The target is a bacteriophage head-tail adaptor from Clostridium, or possibly one domain of it.

Target sequence: MDLNTRIDFIIEKNITDEDGFDISTKEVVYSCWANRKVLSASKEFLSSGTDNYKEVVSFGVRYCPFTSELDSLSYKIKHKGKTYNIIQVDDTSKDFIYFKGENVNGQ

Starting nanobody, numbered sequentially along the chain: QVQLVESGGGLVRPGGSLRLSCAASGSSIRLDIMGWYRQAPGKQRELVARILYGGGAYYADSVKGRFTISRDNAKNAVYLQMNSLKPEDTAVYYCNAISVRGTIRDYWGQGTQVTVSS

Structure prediction before any mutation:
Amino acid sequence: MDLNTRIDFIIEKNITDEDGFDISTKEVVYSCWANRKVLSASKEFLSSGTDNYKEVVSFGVRYCPFTSELDSLSYKIKHKGKTYNIIQVDDTSKDFIYFKGENVNGQ
Amino acid sequence: QVQLVESGGGLVRPGGSLRLSCAASGSSIRLDIMGWYRQAPGKQRELVARILYGGGAYYADSVKGRFTISRDNAKNAVYLQMNSLKPEDTAVYYCNAISVRGTIRDYWGQGTQVTVSS
Repeated sequence: MDLNTRIDFIIEKNITDEDGFDISTKEVVYSCWANRKVLSASKEFLSSGTDNYKEVVSFGVRYCPFTSELDSLSYKIKHKGKTYNIIQVDDTSKDFIYFKGENVNGQ
Repeated sequence: QVQLVESGGGLVRPGGSLRLSCAASGSSIRLDIMGWYRQAPGKQRELVARILYGGGAYYADSVKGRFTISRDNAKNAVYLQMNSLKPEDTAVYYCNAISVRGTIRDYWGQGTQVTVSS
């Protein structure tokens, strides 16, 4: 498997600002090389003339103690400015872990 | 309220070793990610090492092979074994912990000074 692109695993954590308000901030927890494979892309025409689309991508990374602890509940994947919600983790291979990520509207 | 308390800092000669300890008190909340950061005078704080609940660890390139992070989940404690210390390792070392259950928040210790000097 060719690991030819960089991805970041991120968390969205809450901190208290100087005024006592809770605010959300993003932190990169781990970065690594990955294989990226588009599994599906769907496009829906909106009445405003803009498209709504969803992209599902498989990110394959090398198995290691750190990547084996990353899960869909707490982590998201960032790749080239897009944030993917992790919707499935496949760790059955023991050489590689596959994270299925979903991105909506290129966000 | 979770409080992180560091210990084990001090003055050591180049090539020496120190072991930093950090323990959480005041709550039994699970600390999923624990780690050590350091900040030298006039520099930005940088990640030194990070360890997940199950023992997965990550190290900055500048310390890889010389420092070892470990944790004791029963004590809510994290440790940093620092070997082959260099003057460039001189900094205040901060313990950091993150709970990823519920609202994701981090906690910081007040820091412990490490000085590597001949």

Every structure and binding effect described here is a computational prediction, not a measurement.

The first design makes the edit L52H in the nanobody's CDR2, and it is predicted to bind worse than the starting sequence. L52 rests against target F66 and E69, both helical residues. With histidine there, the complex cannot be modelled reliably, so the new contacts are unknown. A flat, polar ring is plausibly a poor substitute for leucine's aliphatic surface beside a phenylalanine. The starting sequence remains the current lead.

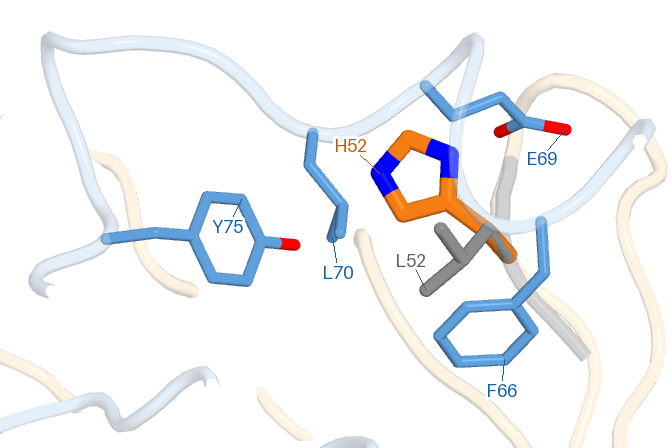
L52H is laid onto the earlier design's pose near target F66, E69, L70 and Y75, with the old side chain in gray, the new one in orange and target residues in blue. Only one of the repeated predictions is pictured each time, with dashes for its possible hydrogen bonds; the discussion ignores those that don't recur across predictions.

With G56D, also in CDR2, predicted affinity decreases. The backbone of G56 hydrogen-bonds to target E69, and the aspartate variant has no dependable placement on the target. Glycine allows backbone angles and close approaches that other residues resist, and aspartate would also bring a negative charge near a glutamate. Either could explain the loss, and the edit is dropped.

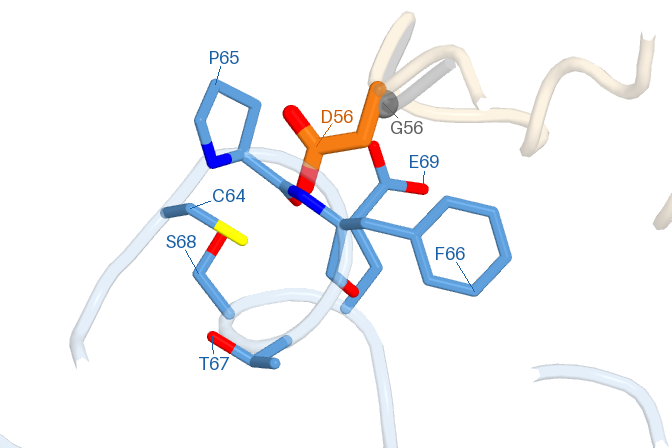
G56D is overlaid on the earlier design's pose beside target residues C64 through E69.

V100L, in CDR3, gives a design that is far superior by the score. The valine touches only target S74, whereas the leucine reaches I11 and Y75 as well. Its extra length appears to bridge a strand and a loop of the target, covering two side chains with plenty of nonpolar surface. Binder I104 gives up its contacts with target I11 and E12, evidently an affordable trade. This design becomes the current lead.

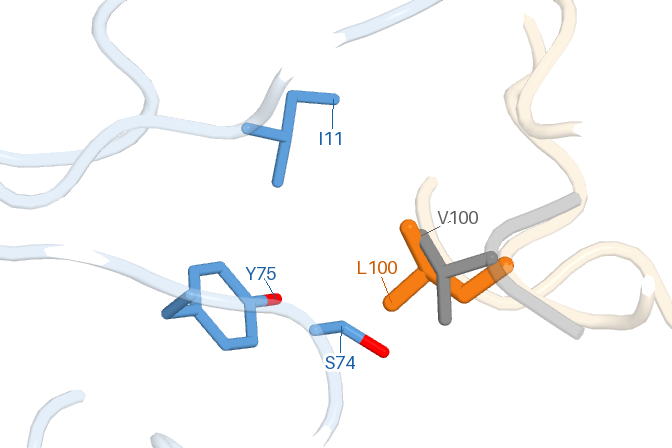
V100L is shown with target I11, S74 and Y75.

The next design combines Y53H and G55Y in CDR2 and is predicted to bind much worse than the current lead. Y53 only grazes target E69, while G55 hydrogen-bonds to it through the backbone. No trustworthy pose emerges for the variant. A bulky tyrosine in a glycine-rich turn is a natural suspect, but the two edits cannot be judged separately, and neither is kept.

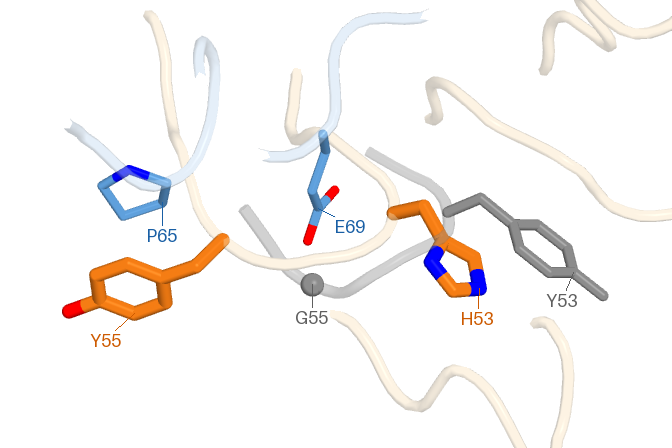
Y53H and G55Y appear with target P65 and E69.

When CDR1 receives I33F, predicted affinity decreases sharply. I33 lies against target V29, and the phenylalanine keeps that contact while adding Y75. Elsewhere, binder R50 loses a hydrogen bond to the backbone of target V28. The larger ring may crowd the interface and shift its neighbors, which would show why an added contact need not be a gain. Isoleucine stays.

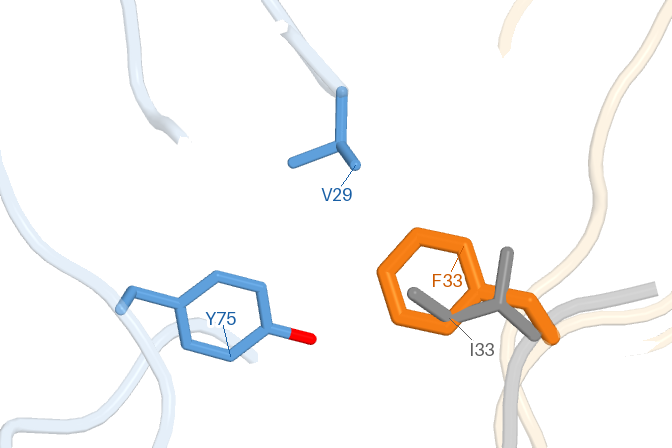
I33F is drawn beside target V29 and Y75.

I104T, in CDR3, leaves predicted affinity essentially unchanged. Both residues touch target K13 and form a backbone-to-backbone hydrogen bond with N14. The threonine also contacts E12, and binder Y53 gains a backbone hydrogen bond to target E69. This position probably contributes mainly through its main chain, which would explain why a smaller, polar side chain is tolerated. With nothing clearly gained, the current lead keeps I104.

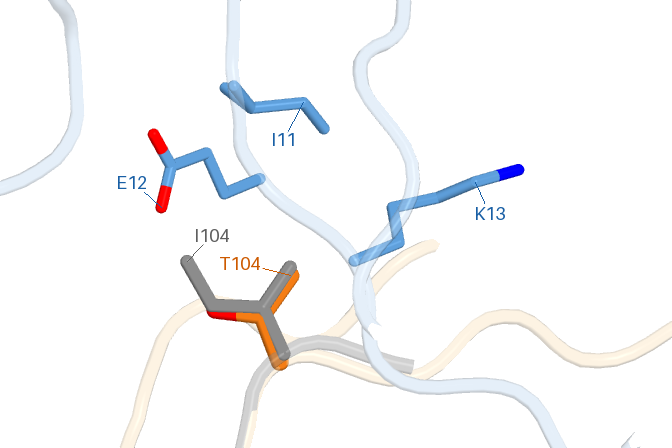
I104T is shown along target I11, E12 and K13.

The design carrying D106V in CDR3 is far inferior by the score. D106 sits against target K13 and forms a salt bridge with it, although it also lies close to the like-charged E27. Valine would remove both the attraction and the repulsion, and the variant's position on the target becomes uncertain. The salt bridge seems to be worth more than the nearby repulsion costs, so D106 is retained.

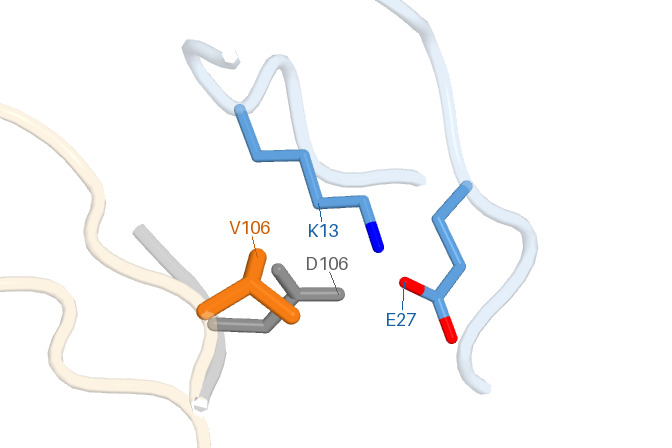
D106V is placed on the earlier design's pose with target K13 and E27.

L100D brings a large decrease in predicted affinity. In the current lead, L100 spans target I11, S74 and Y75, but the aspartate variant yields no credible complex. Aspartate is shorter and charged, so it would cover less of this largely nonpolar patch and would pay to shed its water there. Leucine is kept.

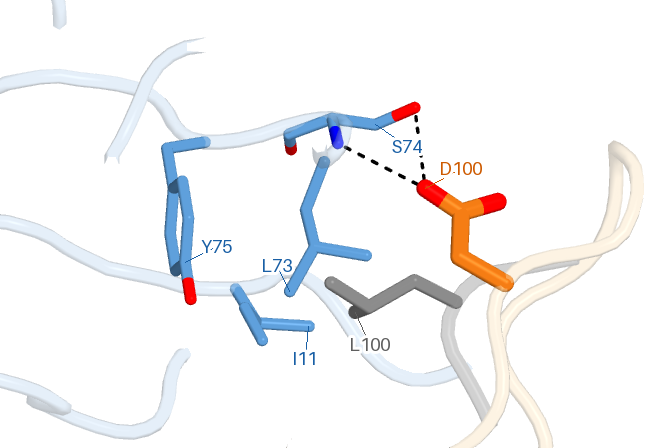
L100D is pictured with target I11, L73, S74 and Y75.

Pairing G56D with L100I gives a design predicted to bind much worse. The edits alter both the CDR2 glycine that bonds to target E69 and the CDR3 leucine that reaches I11, S74 and Y75, and the resulting pose is too uncertain to read. Isoleucine branches closer to the backbone than leucine and might fit differently. However, G56D was already unfavorable alone, so the cost of L100I is unknown. Both edits are discarded.

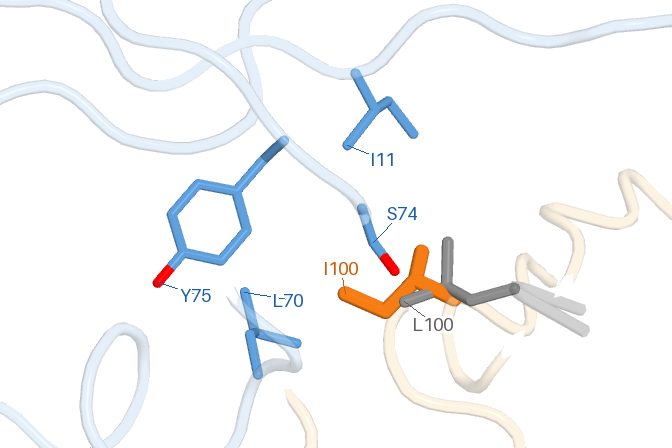
L100I is seen among target I11, L70, S74 and Y75.

G56R and I98G together make a design that is far inferior by the score. In the current lead, G56 bonds to target E69 and I98, in CDR3, leans on target I11. The variant cannot be placed with confidence. Arginine might seem a good partner for E69, but the unfavorable results with both charges are compatible with position 56 needing glycine. Removing the I98 side chain could equally be responsible, and neither edit goes forward.

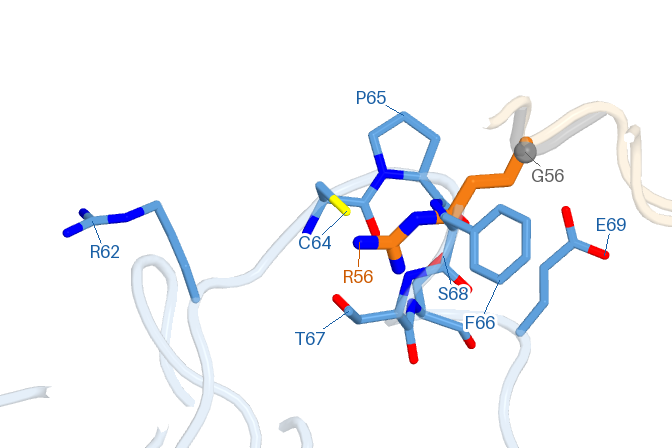
G56R is superimposed on the earlier design's pose near target R62 and C64 through E69.

With R105M in CDR3, the nanobody is predicted to bind worse. R105 hydrogen-bonds to target T16 and forms a salt bridge with D22, while the methionine merely brushes N14. Methionine has much of arginine's length but lacks its charged, hydrogen-bonding tip, which is probably what these polar strand residues favor. Arginine remains.

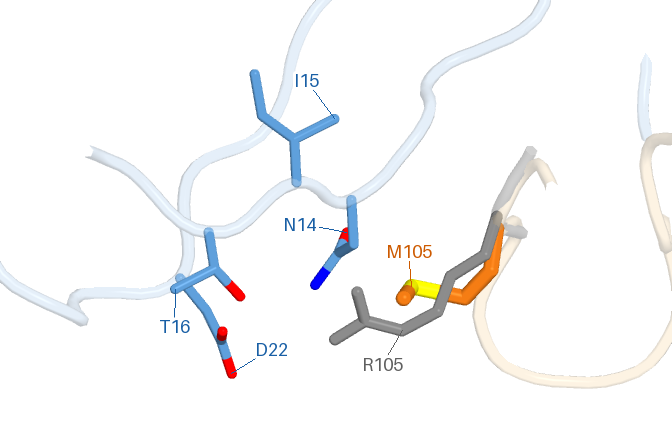
R105M is shown with target N14, I15, T16 and D22.

Predicted affinity decreases steeply for the design with G55S and L100A. G55 supplies a backbone hydrogen bond to target E69, and L100 covers I11, S74 and Y75; the variant has no reliable pose to compare. Alanine is likely too short to span that patch, and serine may strain the CDR2 turn. The blame cannot be divided, and the current lead stands.

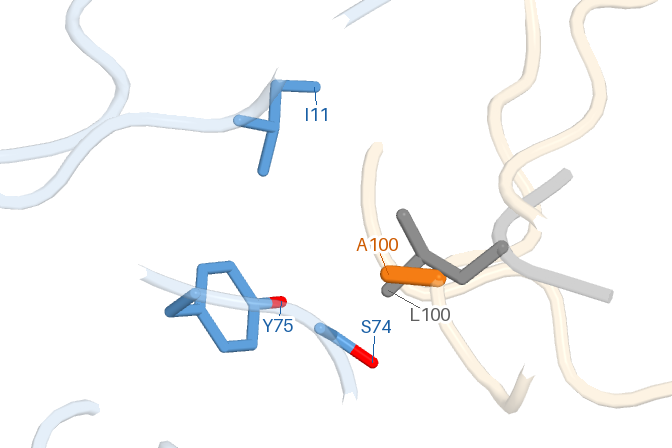
L100A is drawn with target I11, S74 and Y75.

L52K produces a design predicted to bind far worse. The leucine lies against target F66 and E69, and with lysine the binding arrangement is unresolved. Although lysine could in principle pair with E69, this result and L52H both suggest that the position needs a nonpolar fit against F66 more than it needs a polar partner for the glutamate. The edit is set aside.

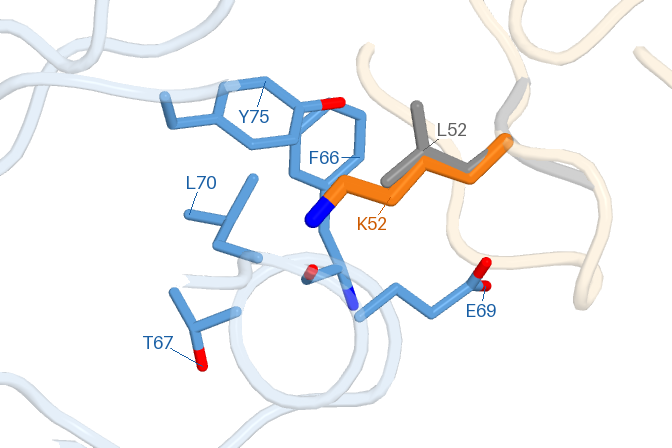
L52K is laid over the earlier design's pose among target F66, T67, E69, L70 and Y75.

A design with L52Y and R105N is far inferior by the score. It replaces the leucine that meets target F66 and E69 and the arginine that engages T16 and D22, and its complex is not modelled convincingly. Tyrosine may be too bulky, while asparagine is short and cannot form a salt bridge. Both positions have already proved sensitive, so either edit could account for the decline. Neither is adopted.

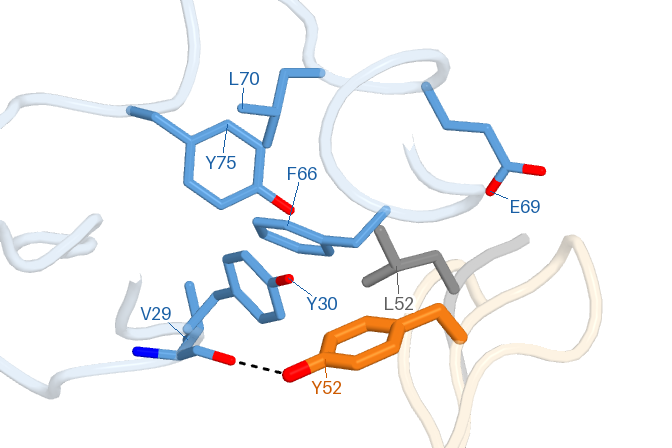
L52Y appears with target V29, Y30, F66, E69, L70 and Y75.

G54K in CDR2 and I104Q in CDR3 are made together, and predicted affinity increases. K54 keeps the glycine's backbone hydrogen bond to target E69 and adds side-chain contact with it, where a positive charge may be welcome. Q104 loses the isoleucine's contact with target K13 but preserves the main-chain bond to N14.

Elsewhere, binder Y53 gains a backbone hydrogen bond to E69, binder R101 forms a salt bridge with target D71, and binder T103 leaves N14. The Y53 bond also appeared with I104T without a clear benefit, so it is unlikely to be the whole explanation. Neither edit can be credited alone, and both enter the current lead.

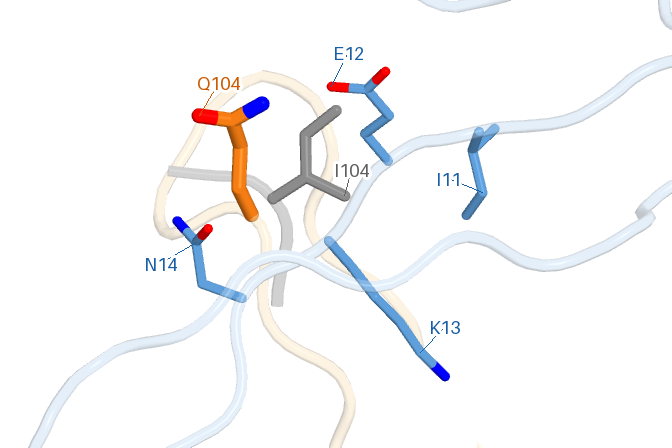
I104Q is shown along target I11, E12, K13 and N14.

Y58I, in CDR2, gives a design that is superior by the score. Tyrosine and isoleucine both nestle against target Y30 and F66, so the contacts do not explain the difference. A compact aliphatic side chain may simply fit these two rings more comfortably. The edit is carried forward.

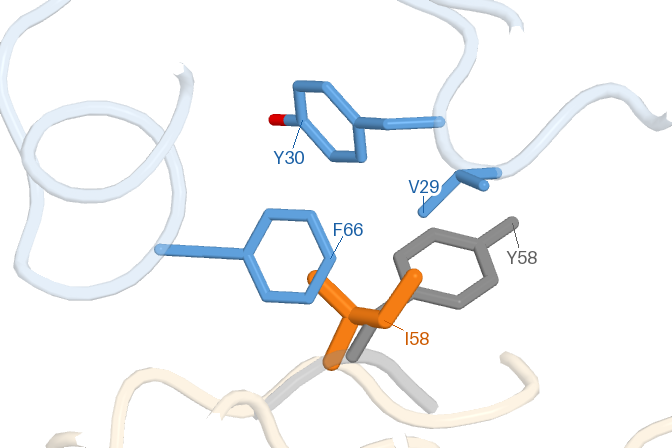
Y58I is pictured beside target V29, Y30 and F66.

The best design overall carries G54K, Y58I, V100L and I104Q. It has a confidently modelled interface and is predicted to bind far better than the starting nanobody.

Its sequence is: QVQLVESGGGLVRPGGSLRLSCAASGSSIRLDIMGWYRQAPGKQRELVARILYKGGAIYADSVKGRFTISRDNAKNAVYLQMNSLKPEDTAVYYCNAISLRGTQRDYWGQGTQVTVSS

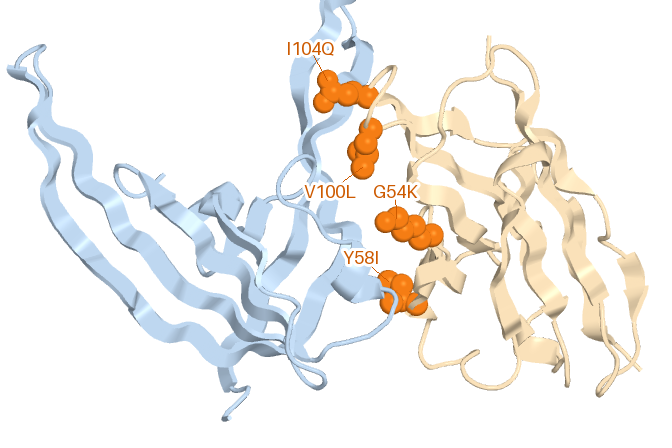
The whole final complex is shown with the target in pale blue, the binder in pale orange and the side chains that differ from the start as orange spheres.

On this target, the predictions favor well-fitted aliphatic side chains against the nonpolar patches. Binder L100 gives the clearest gain and, with I98, covers target I11, although its contacts with S74 and Y75 do not persist in the final model. L52 and I58 meet target F66, with I58 also touching Y30, and I33 rests on V29. Avoid aspartate at 100, histidine or lysine at 52, and phenylalanine at 33.

Target E69 is held by the backbone of binder residues 53 to 56. Lysine is accepted at 54, but glycine is the safer choice at 55 and 56, even though most edits there were tested alongside others.

Along the target's strands, the predictions favor keeping the charged partners: binder R105 for D22 and T16, and D106 for K13, both of which fare worse with nonpolar replacements. R50, never edited, pairs with target E27 and bonds to the backbone of V28 and V29. Position 104 is more permissive, accepting isoleucine, threonine or glutamine, each of which keeps the backbone hydrogen bond to target N14.